# Nanobody substitutions at the surface of Sm D3

The target is small nuclear ribonucleoprotein Sm D3 from Peronosporaceae: VGIPTILLHDGEGTIVSIEMKTGETYRGLLDETEDNMNCVMRDAVRTDMNGNTTQVEQVYLRGSQILFIVFPD

The starting nanobody (VHH) is: QVQLQESGGGLVQPGGSLRLSCIASGRTSSIDSMGWFRQVPGKERTFVSGIALDTGLQYYVNSVKGRFTISRDRAKNTVYLQMNSLKPEDTAVYYCAADDSPYGIFYWGQGTQVTVSS

Modelled complex:
């Protein structure tokens, strides 16, 4: 299990921020994770490149499209 | 099988910058991620930042995001941690880590001291 996988698993049930390679950011509950870094987030706020926000009840994010993840300390 | 060598630590004033480097050597082909942990005396080693070598996916803890940037040079088997806007609370020994998850092996460097003091 790699560092990214261990961190992602330990982050389930916490509020994380995920920035996509396409520029949008999601901040919300990290609900489920997969070994290939795919993630399900719940109760998230999506912020686009212009700063516009949208509430998202559930979103599936492909690991290949994630630029970075920010975990709580 | 894998050796990690850190460099770039030192003494710096608050607000300053340092760039840490970690070179991996040996049987590195199955290393899938690398990163940095730090340790303050009397406390456990804690995660700082990491990067998935194949995808470039970056990982940060909240306390360093926006100040620290991790990057990689795949050709040199090297990862870097650019540390800007350093604070006294960033003072720690910084350890490079590499994850060889196909073999379930986690490698550590010897550590490099970072001291942020006025």
């Amino acid at each position: 299990v790699g560092i990214p996988t261990i961190l992602l698993h330990d982050g389930e049930g916490t509020i994380v921020s995920i920035e996509m390679k396409t520029g949008e950011t999601y901040r919300g509950l990290l609900d489920e994770t997969e070994d290939n870094m795919n993630c399900v987030m719940r109760d998230a706020v999506r912020t686009d490149m212009n700063g516009n926000t949208t509430q998202v009840e559930q979103v599936y994010l492909r690991g290949s499209q994630i630029l970075f993840i920010v975990f709580p300390d | 099988q894998v050796q990690l060598q850190e460099s770039g630590g030192g003494l710096v004033q608050p607000g300053g910058s340092l760039r840490l480097s970690c070179i991996a050597s040996g049987r590195t082909s199955s290393i899938d991620s690398m990163g940095w942990f730090r340790q303050v005396p009397g406390k456990e080693r804690t995660f700082v930042s990491g990067i998935a070598l194949d995808t470039g996916l970056q990982y940060y803890v909240n306390s360093v995001k926006g100040r620290f940037t991790i990057s990689r040079d795949r050709a040199k088997n090297t990862v870097y941690l650019q540390m800007n806007s350093l604070k006294p609370e960033d003072t720690a020994v910084y350890y490079c880590a590499a994850d060889d998850s196909p073999y379930g092996i986690f490698y550590w460097g010897q550590g490099t001291q970072v001291t942020v003091s006025s």

The site combines the target's N-terminal loop and helix, around Ile3 to Leu7, with strand residues Met37 and Leu67 to Phe71. Initially, nanobody residues 58 to 62, running from CDR2 into the framework, hydrogen-bond backbone to backbone with target Leu67, Ile69 and Phe71, while CDR1 and CDR3 meet the N-terminus. Numbering is sequential along each chain, rather than by an antibody scheme.

Every structure and outcome here is computed, not measured. Each variant carries substitutions in the nanobody and is compared with its parent, the best design so far.

## Gln58 to Met, Gly104 to Asp

What follows from changing CDR2 and CDR3 together?

Result: The variant is expected to be a stronger binder and becomes the parent. Met58 keeps the backbone hydrogen bonds to target Leu67 and Ile69 and the contact with Phe68, and adds packing against Leu67. Its flexible, nonpolar chain plausibly suits these greasy neighbours. Asp104 only grazes target Val1, though its contribution cannot be separated.

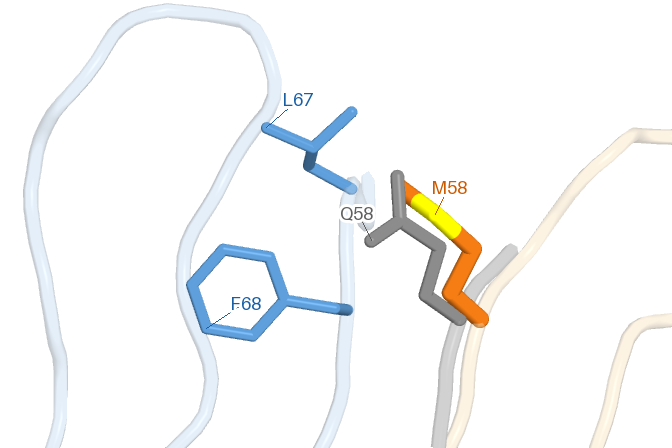
Gln58 to Met beside target Leu67 and Phe68, with the old side chain gray, the new one orange and target residues blue. These views use one predicted model apiece and draw its polar contacts as dashes; only those that persist from model to model count as bonds in the text.

## Met58 to Glu, Ser101 to Gly

How does an acid in CDR2 fare alongside glycine in CDR3?

Result: A weaker binder is expected, so the parent stays. Glu58 loses the packing on target Leu67 and Phe68 and the backbone bond to Leu67, perhaps because charge suits that surface poorly. Gly101 also gives up serine's hydrogen bonds to target Val1 and Gly2.

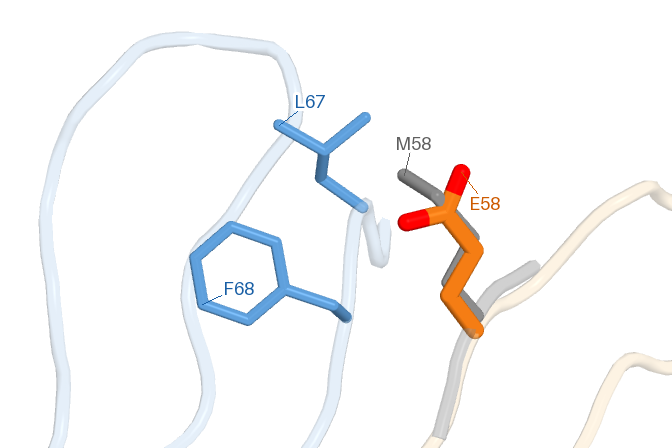
Met58 to Glu near target Leu67 and Phe68.

## Met58 to Phe, Ser101 to Tyr

What if both positions become aromatic?

Result: This variant is expected to be a much weaker binder and is dropped. No reliable bound arrangement emerges, so neither ring can be singled out as the cause.

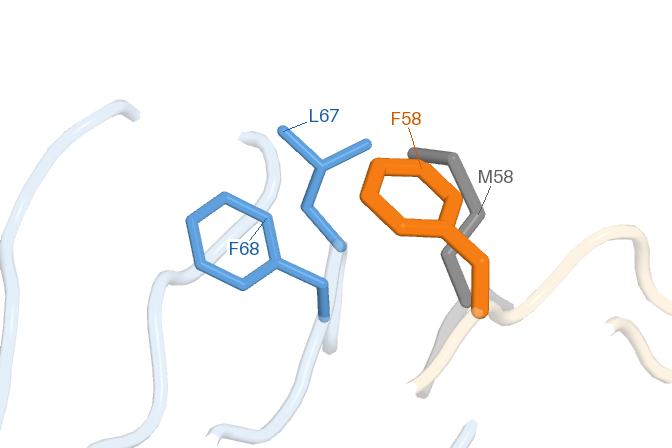
Met58 to Phe with target Leu67 and Phe68.

## Ser101 to Phe

What does a ring at 101 do alone?

Result: Predicted binding is about unchanged, and Ser101 stays. Phe101 makes no lasting target contact, which suggests that serine's bonds to target Val1 and Gly2 are worth little.

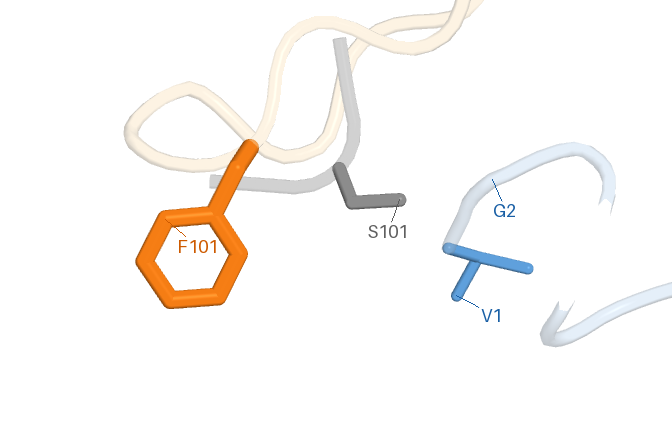
Ser101 to Phe near target Val1 and Gly2.

## Ser33 to Pro, Phe106 to Ile

How do these nonpolar replacements in CDR1 and CDR3 compare?

Result: The pair is expected to make a stronger binder, and both carry forward. Ser33 only brushes target Gly2 to Pro4, whereas Pro33 rests against Pro4, a plausible fit between nonpolar rings. Ile106 loses phenylalanine's contact with target Ile3. Neither substitution is tested alone.

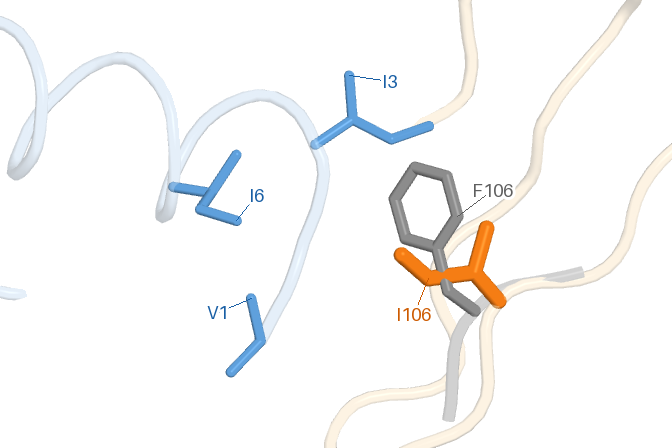
Phe106 to Ile with target Val1, Ile3 and Ile6.

## Ser101 to Gln

Does a longer polar side chain matter here?

Result: The variant is expected to bind about as well as the parent, which is retained. Neither serine nor glutamine engages the target steadily in this background.

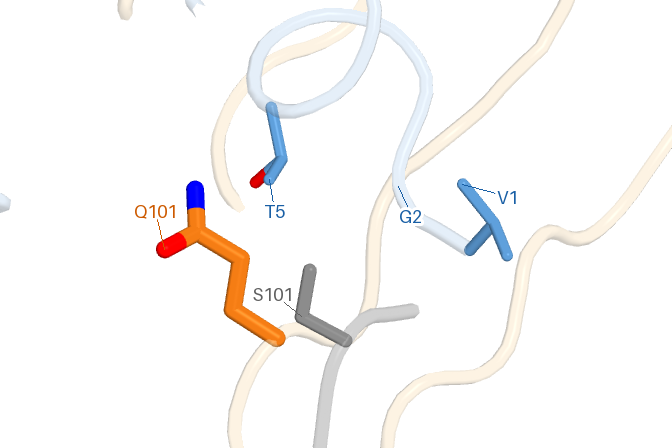
Ser101 to Gln near target Val1, Gly2 and Thr5.

## Ser30 to Thr, Met58 to Gln

What happens when glutamine returns alongside a CDR1 substitution?

Result: We expect a weaker binder, and both are discarded. Gln58 loses the packing and backbone bond to target Leu67, keeping its bond to Ile69. Residue 30 has no steady contact in either form, so losing methionine is the likelier cause.

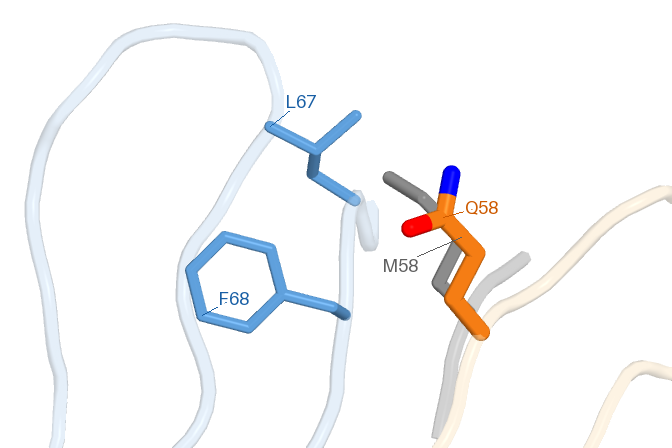
Met58 to Gln beside target Leu67 and Phe68.

## Met58 to Ile, Asp104 to Met

How does a branched residue at 58 fare with methionine at 104?

Result: A much weaker binder is expected, and the parent stands. Ile58 preserves the backbone bonds and packs on target Phe68 instead of Leu67, while residue 104 stays free of steady contact. These modest differences do not explain so large a drop.

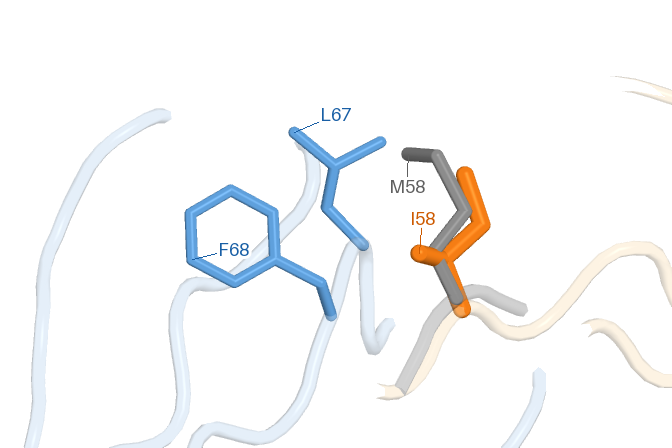
Met58 to Ile beside target Leu67 and Phe68.

## Pro33 to Ala, Leu57 to Ile

What comes of trimming a CDR1 residue and moving a branch in CDR2?

Result: The variant is expected to be a stronger binder and becomes the parent. The nanobody shifts on the target. Ala33 now reaches target Ile6 and Leu7 as well as Pro4, and Ile57 adds target Gly63 to leucine's partners, Met37, Ile66 and Ile69.

Elsewhere, nanobody Asp32 meets target Pro4, while nanobody Phe37 packs on target Ile6 and nanobody Asp99 hydrogen-bonds to its backbone. Together, the substitutions appear to seat the target's helix more snugly.

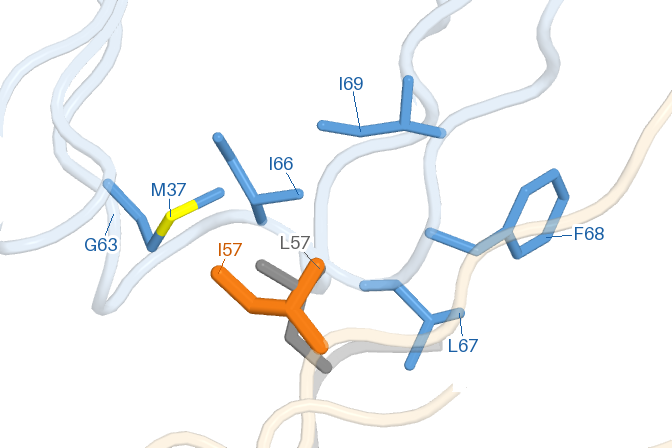
Leu57 to Ile among target Met37, Gly63, Ile66 and Ile69.

## Ile57 to Leu

What does reversing only the CDR2 substitution do?

Result: The reversal is expected to give a weaker binder, so Ile57 stays. Leu57 misses target Gly63. Nanobody Ala33 also loses target Ile6 and Leu7, and nanobody Asp32 loses Pro4. Isoleucine's shape thus seems to influence packing well beyond its own neighbours.

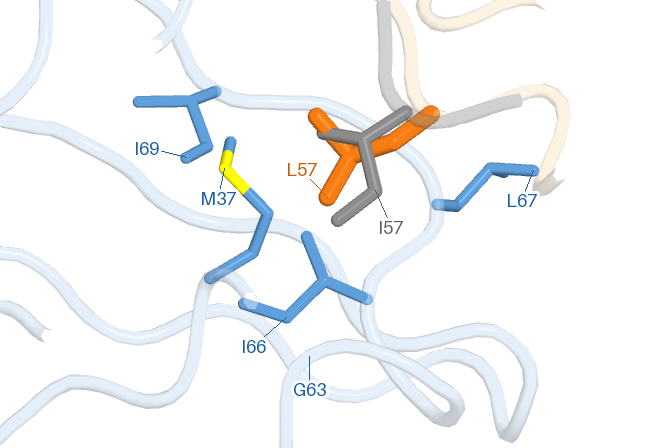
Ile57 to Leu among target Met37, Gly63, Ile66 and Ile69.

## Asp32 to Trp, Asp99 to Tyr

What if acids in CDR1 and CDR3 give way to aromatics?

Result: Expected to be a weaker binder, this variant is set aside. Trp32 loses target Pro4. Tyr99 packs on target Pro4 and Leu7 but lacks aspartate's hydrogen bonds to the Thr5 and Ile6 backbone. The nanobody shifts, and its Ala33 and Phe37 lose their helix contacts. A carboxylate probably suits the exposed backbone amides at the start of a helix, although Trp32 may share responsibility.

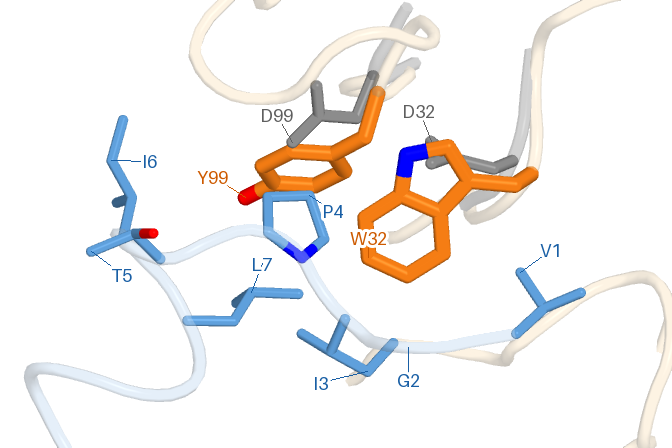
Asp99 to Tyr and Asp32 to Trp beside target Val1 to Leu7.

## Ile51 to Asp, Ala97 to Arg

How do new charges in CDR2 and CDR3 fare?

Result: They are expected to produce a weaker binder and are not kept. Asp51 loses a glancing contact with target Leu7, and Arg97 lies against target Ile3 where alanine meets Ile6. New contacts form with target Gly2 and Pro4, but nanobody Ala33 loses Ile6 and Leu7. Arginine's bulk may displace the helix, or Asp51 may unsettle the nanobody.

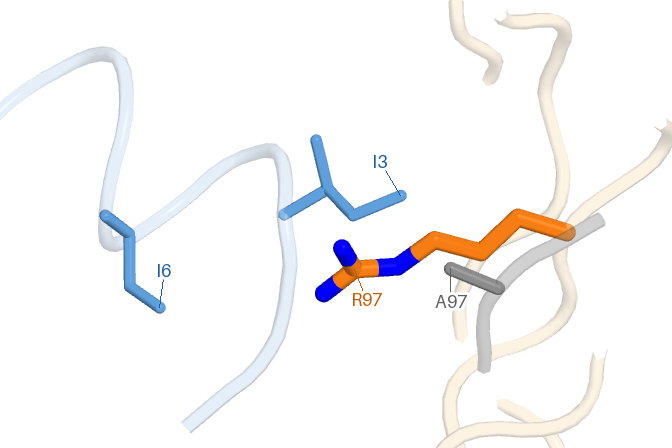
Ala97 to Arg with target Ile3 and Ile6.

## Ile51 to Thr, Met58 to Tyr

What about hydroxyl-bearing residues at these CDR2 positions?

Result: No clear change in binding is expected, and the parent remains. Thr51 skims target Leu7 as isoleucine does. Tyr58 keeps the backbone bonds without packing on target Leu67 or Phe68, and nanobody Tyr59 loses target Met37. Methionine's packing therefore seems dispensable here, and a ring at 58 can be tolerated.

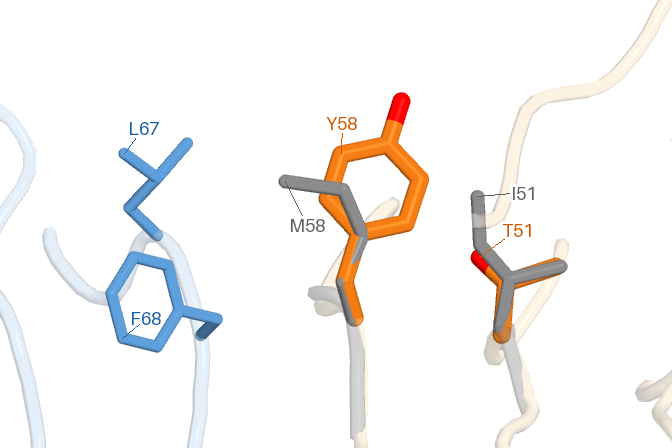
Met58 to Tyr and Ile51 to Thr, with target Leu67 and Phe68.

## Gly56 to Ser, Pro102 to Ile

Does replacing a loop glycine and a loop proline matter?

Result: The variant is expected to be a comparable binder and is not adopted. Residue 56 hardly reaches target Leu67 in either form, and 102 has no steady partner. Nanobody Tyr59 again loses target Met37, at no evident cost.

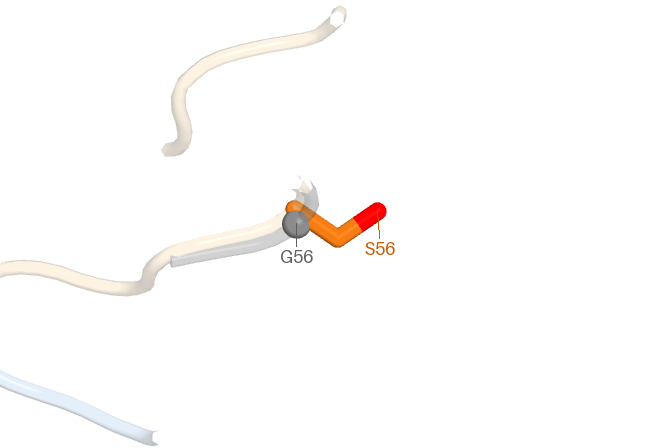
Gly56 to Ser, with no target residue close enough to draw.

## Tyr59 to Arg

What does a positive charge do at this CDR2 position?

Result: A far weaker binder is expected, so Tyr59 stays. Tyrosine lies against target Leu7, Met37, Ile69 and Phe71, whereas arginine yields no dependable docking. Burying a charge in that hydrophobic patch is probably costly.

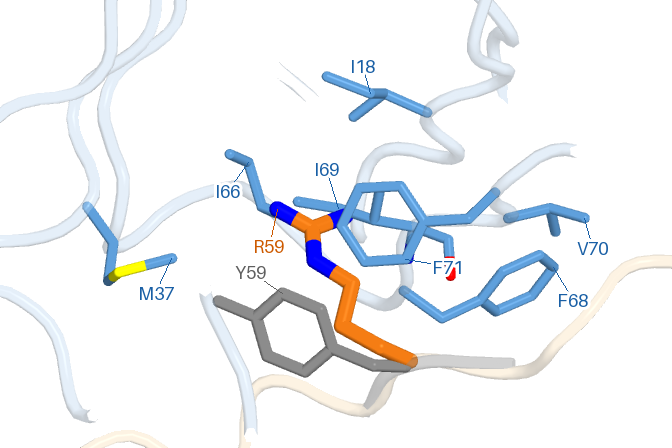
Tyr59 to Arg, overlaid on the parent's pose, near target Met37, Ile69 and Phe71.

## Gly50 to Pro, Ile57 to Ala

What if one CDR2 residue grows while another shrinks?

Result: Expected binding stays roughly level, and neither is kept. Ala57 gives up isoleucine's packing, only grazing target Ile66 and Leu67, and nanobody Ala33 loses target Ile6 and Leu7. Pro50, however, packs on target Ile3 and Leu7, where glycine scarcely reaches Leu7. This and other new N-terminal contacts may offset the losses.

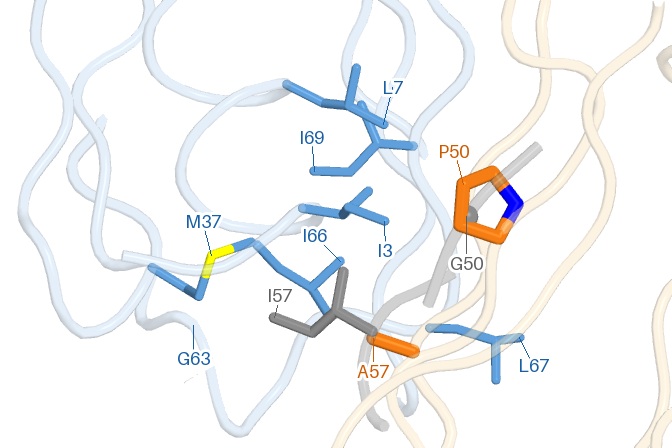
Ile57 to Ala and Gly50 to Pro, with target Ile3, Leu7, Ile66 and Leu67.

## Tyr59 to Glu

How does a negative charge fare at 59?

Result: This too is expected to be a much weaker binder and is dropped. No trustworthy complex emerges, suggesting that the hydrophobic patch disfavors either charge.

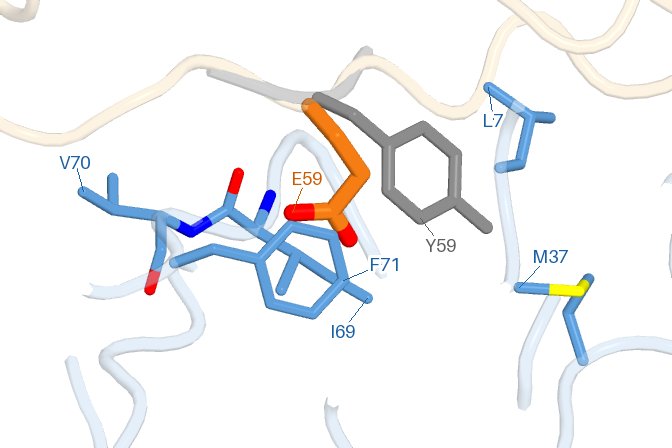
Tyr59 to Glu, overlaid on the parent's pose, near target Leu7, Met37, Ile69 and Phe71.

## Tyr59 to Phe

What does removing just the hydroxyl do?

Result: The variant is expected to be a stronger binder and becomes the parent. Phe59 keeps target Leu7, Met37, Ile69 and Phe71 as partners, so the contacts do not explain the gain. Plausibly, it avoids the cost of placing a hydroxyl among nonpolar groups.

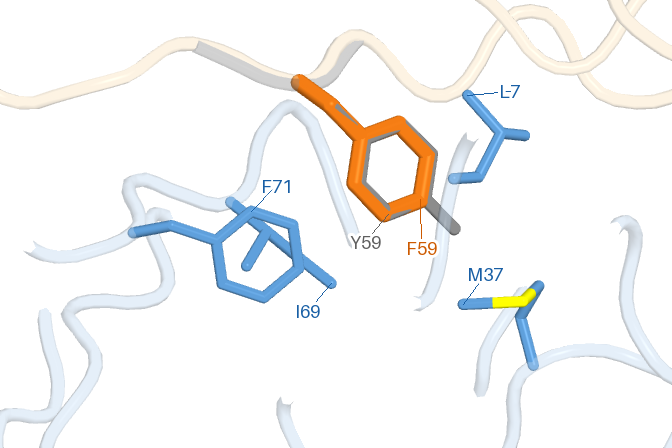
Tyr59 to Phe against target Leu7, Met37, Ile69 and Phe71.

## Ala52 to Ile

What does extra nonpolar bulk do nearby in CDR2?

Result: A similar binder is expected, so Ala52 stays. Ile52 packs on target Leu7 and Met37, where alanine only brushes Leu7, and nanobody Phe47 gains Leu7. Nanobody Ile57 loses target Gly63, possibly cancelling the benefit.

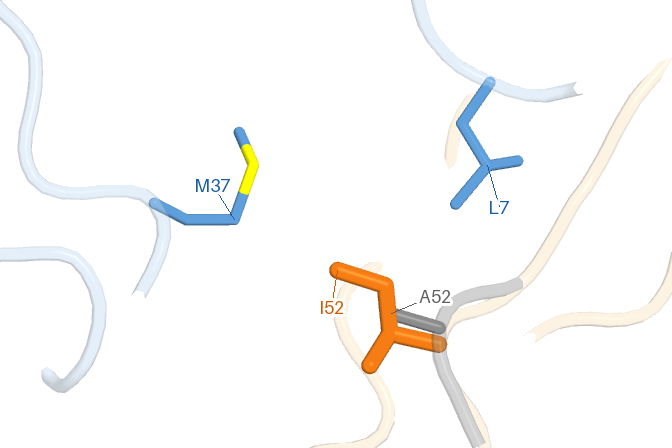
Ala52 to Ile beside target Leu7 and Met37.

## The resulting design

The best design is the Tyr59 to Phe variant: QVQLQESGGGLVQPGGSLRLSCIASGRTSSIDAMGWFRQVPGKERTFVSGIALDTGIMFYVNSVKGRFTISRDRAKNTVYLQMNSLKPEDTAVYYCAADDSPYDIIYWGQGTQVTVSS

It also carries Ser33 to Ala, Leu57 to Ile, Gln58 to Met, Gly104 to Asp and Phe106 to Ile. Its interface is confidently modelled, and it is expected to be a much stronger binder than the start.

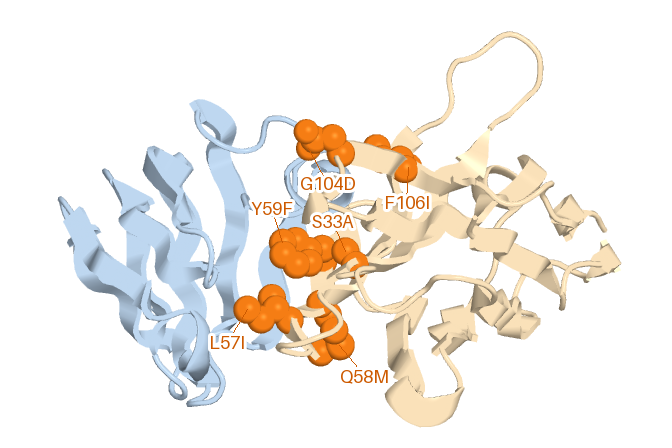
The final complex, with the target pale blue, the nanobody pale orange and side chains that differ from the start as orange spheres.

## What this target wants

The predictions favor backbone pairing of nanobody residues 58, 60 and 62 with target Leu67, Ile69 and Phe71, with nanobody Asn62 and Ser63 hydrogen-bonding to target Asp73. The clearest side-chain preference is a nonpolar ring at 59, phenylalanine over tyrosine, against target Leu7, Met37, Ile69 and Phe71. Isoleucine is favored over leucine at 57. Methionine suits 58, although a tyrosine-bearing variant holds level.

At the target's N-terminal helix, the favored design has small alanines at 33 and 97, aspartate at 99 bonding to the backbone, and Ile106 against target Thr5 and Ile6. That evidence comes from paired substitutions and is less certain. Position 101 appears tolerant.

Above all, the predictions argue against charge at 59. More tentatively, they disfavor Glu, Gln, Ile or Phe at 58, and bulky residues at 32, 97 or 99.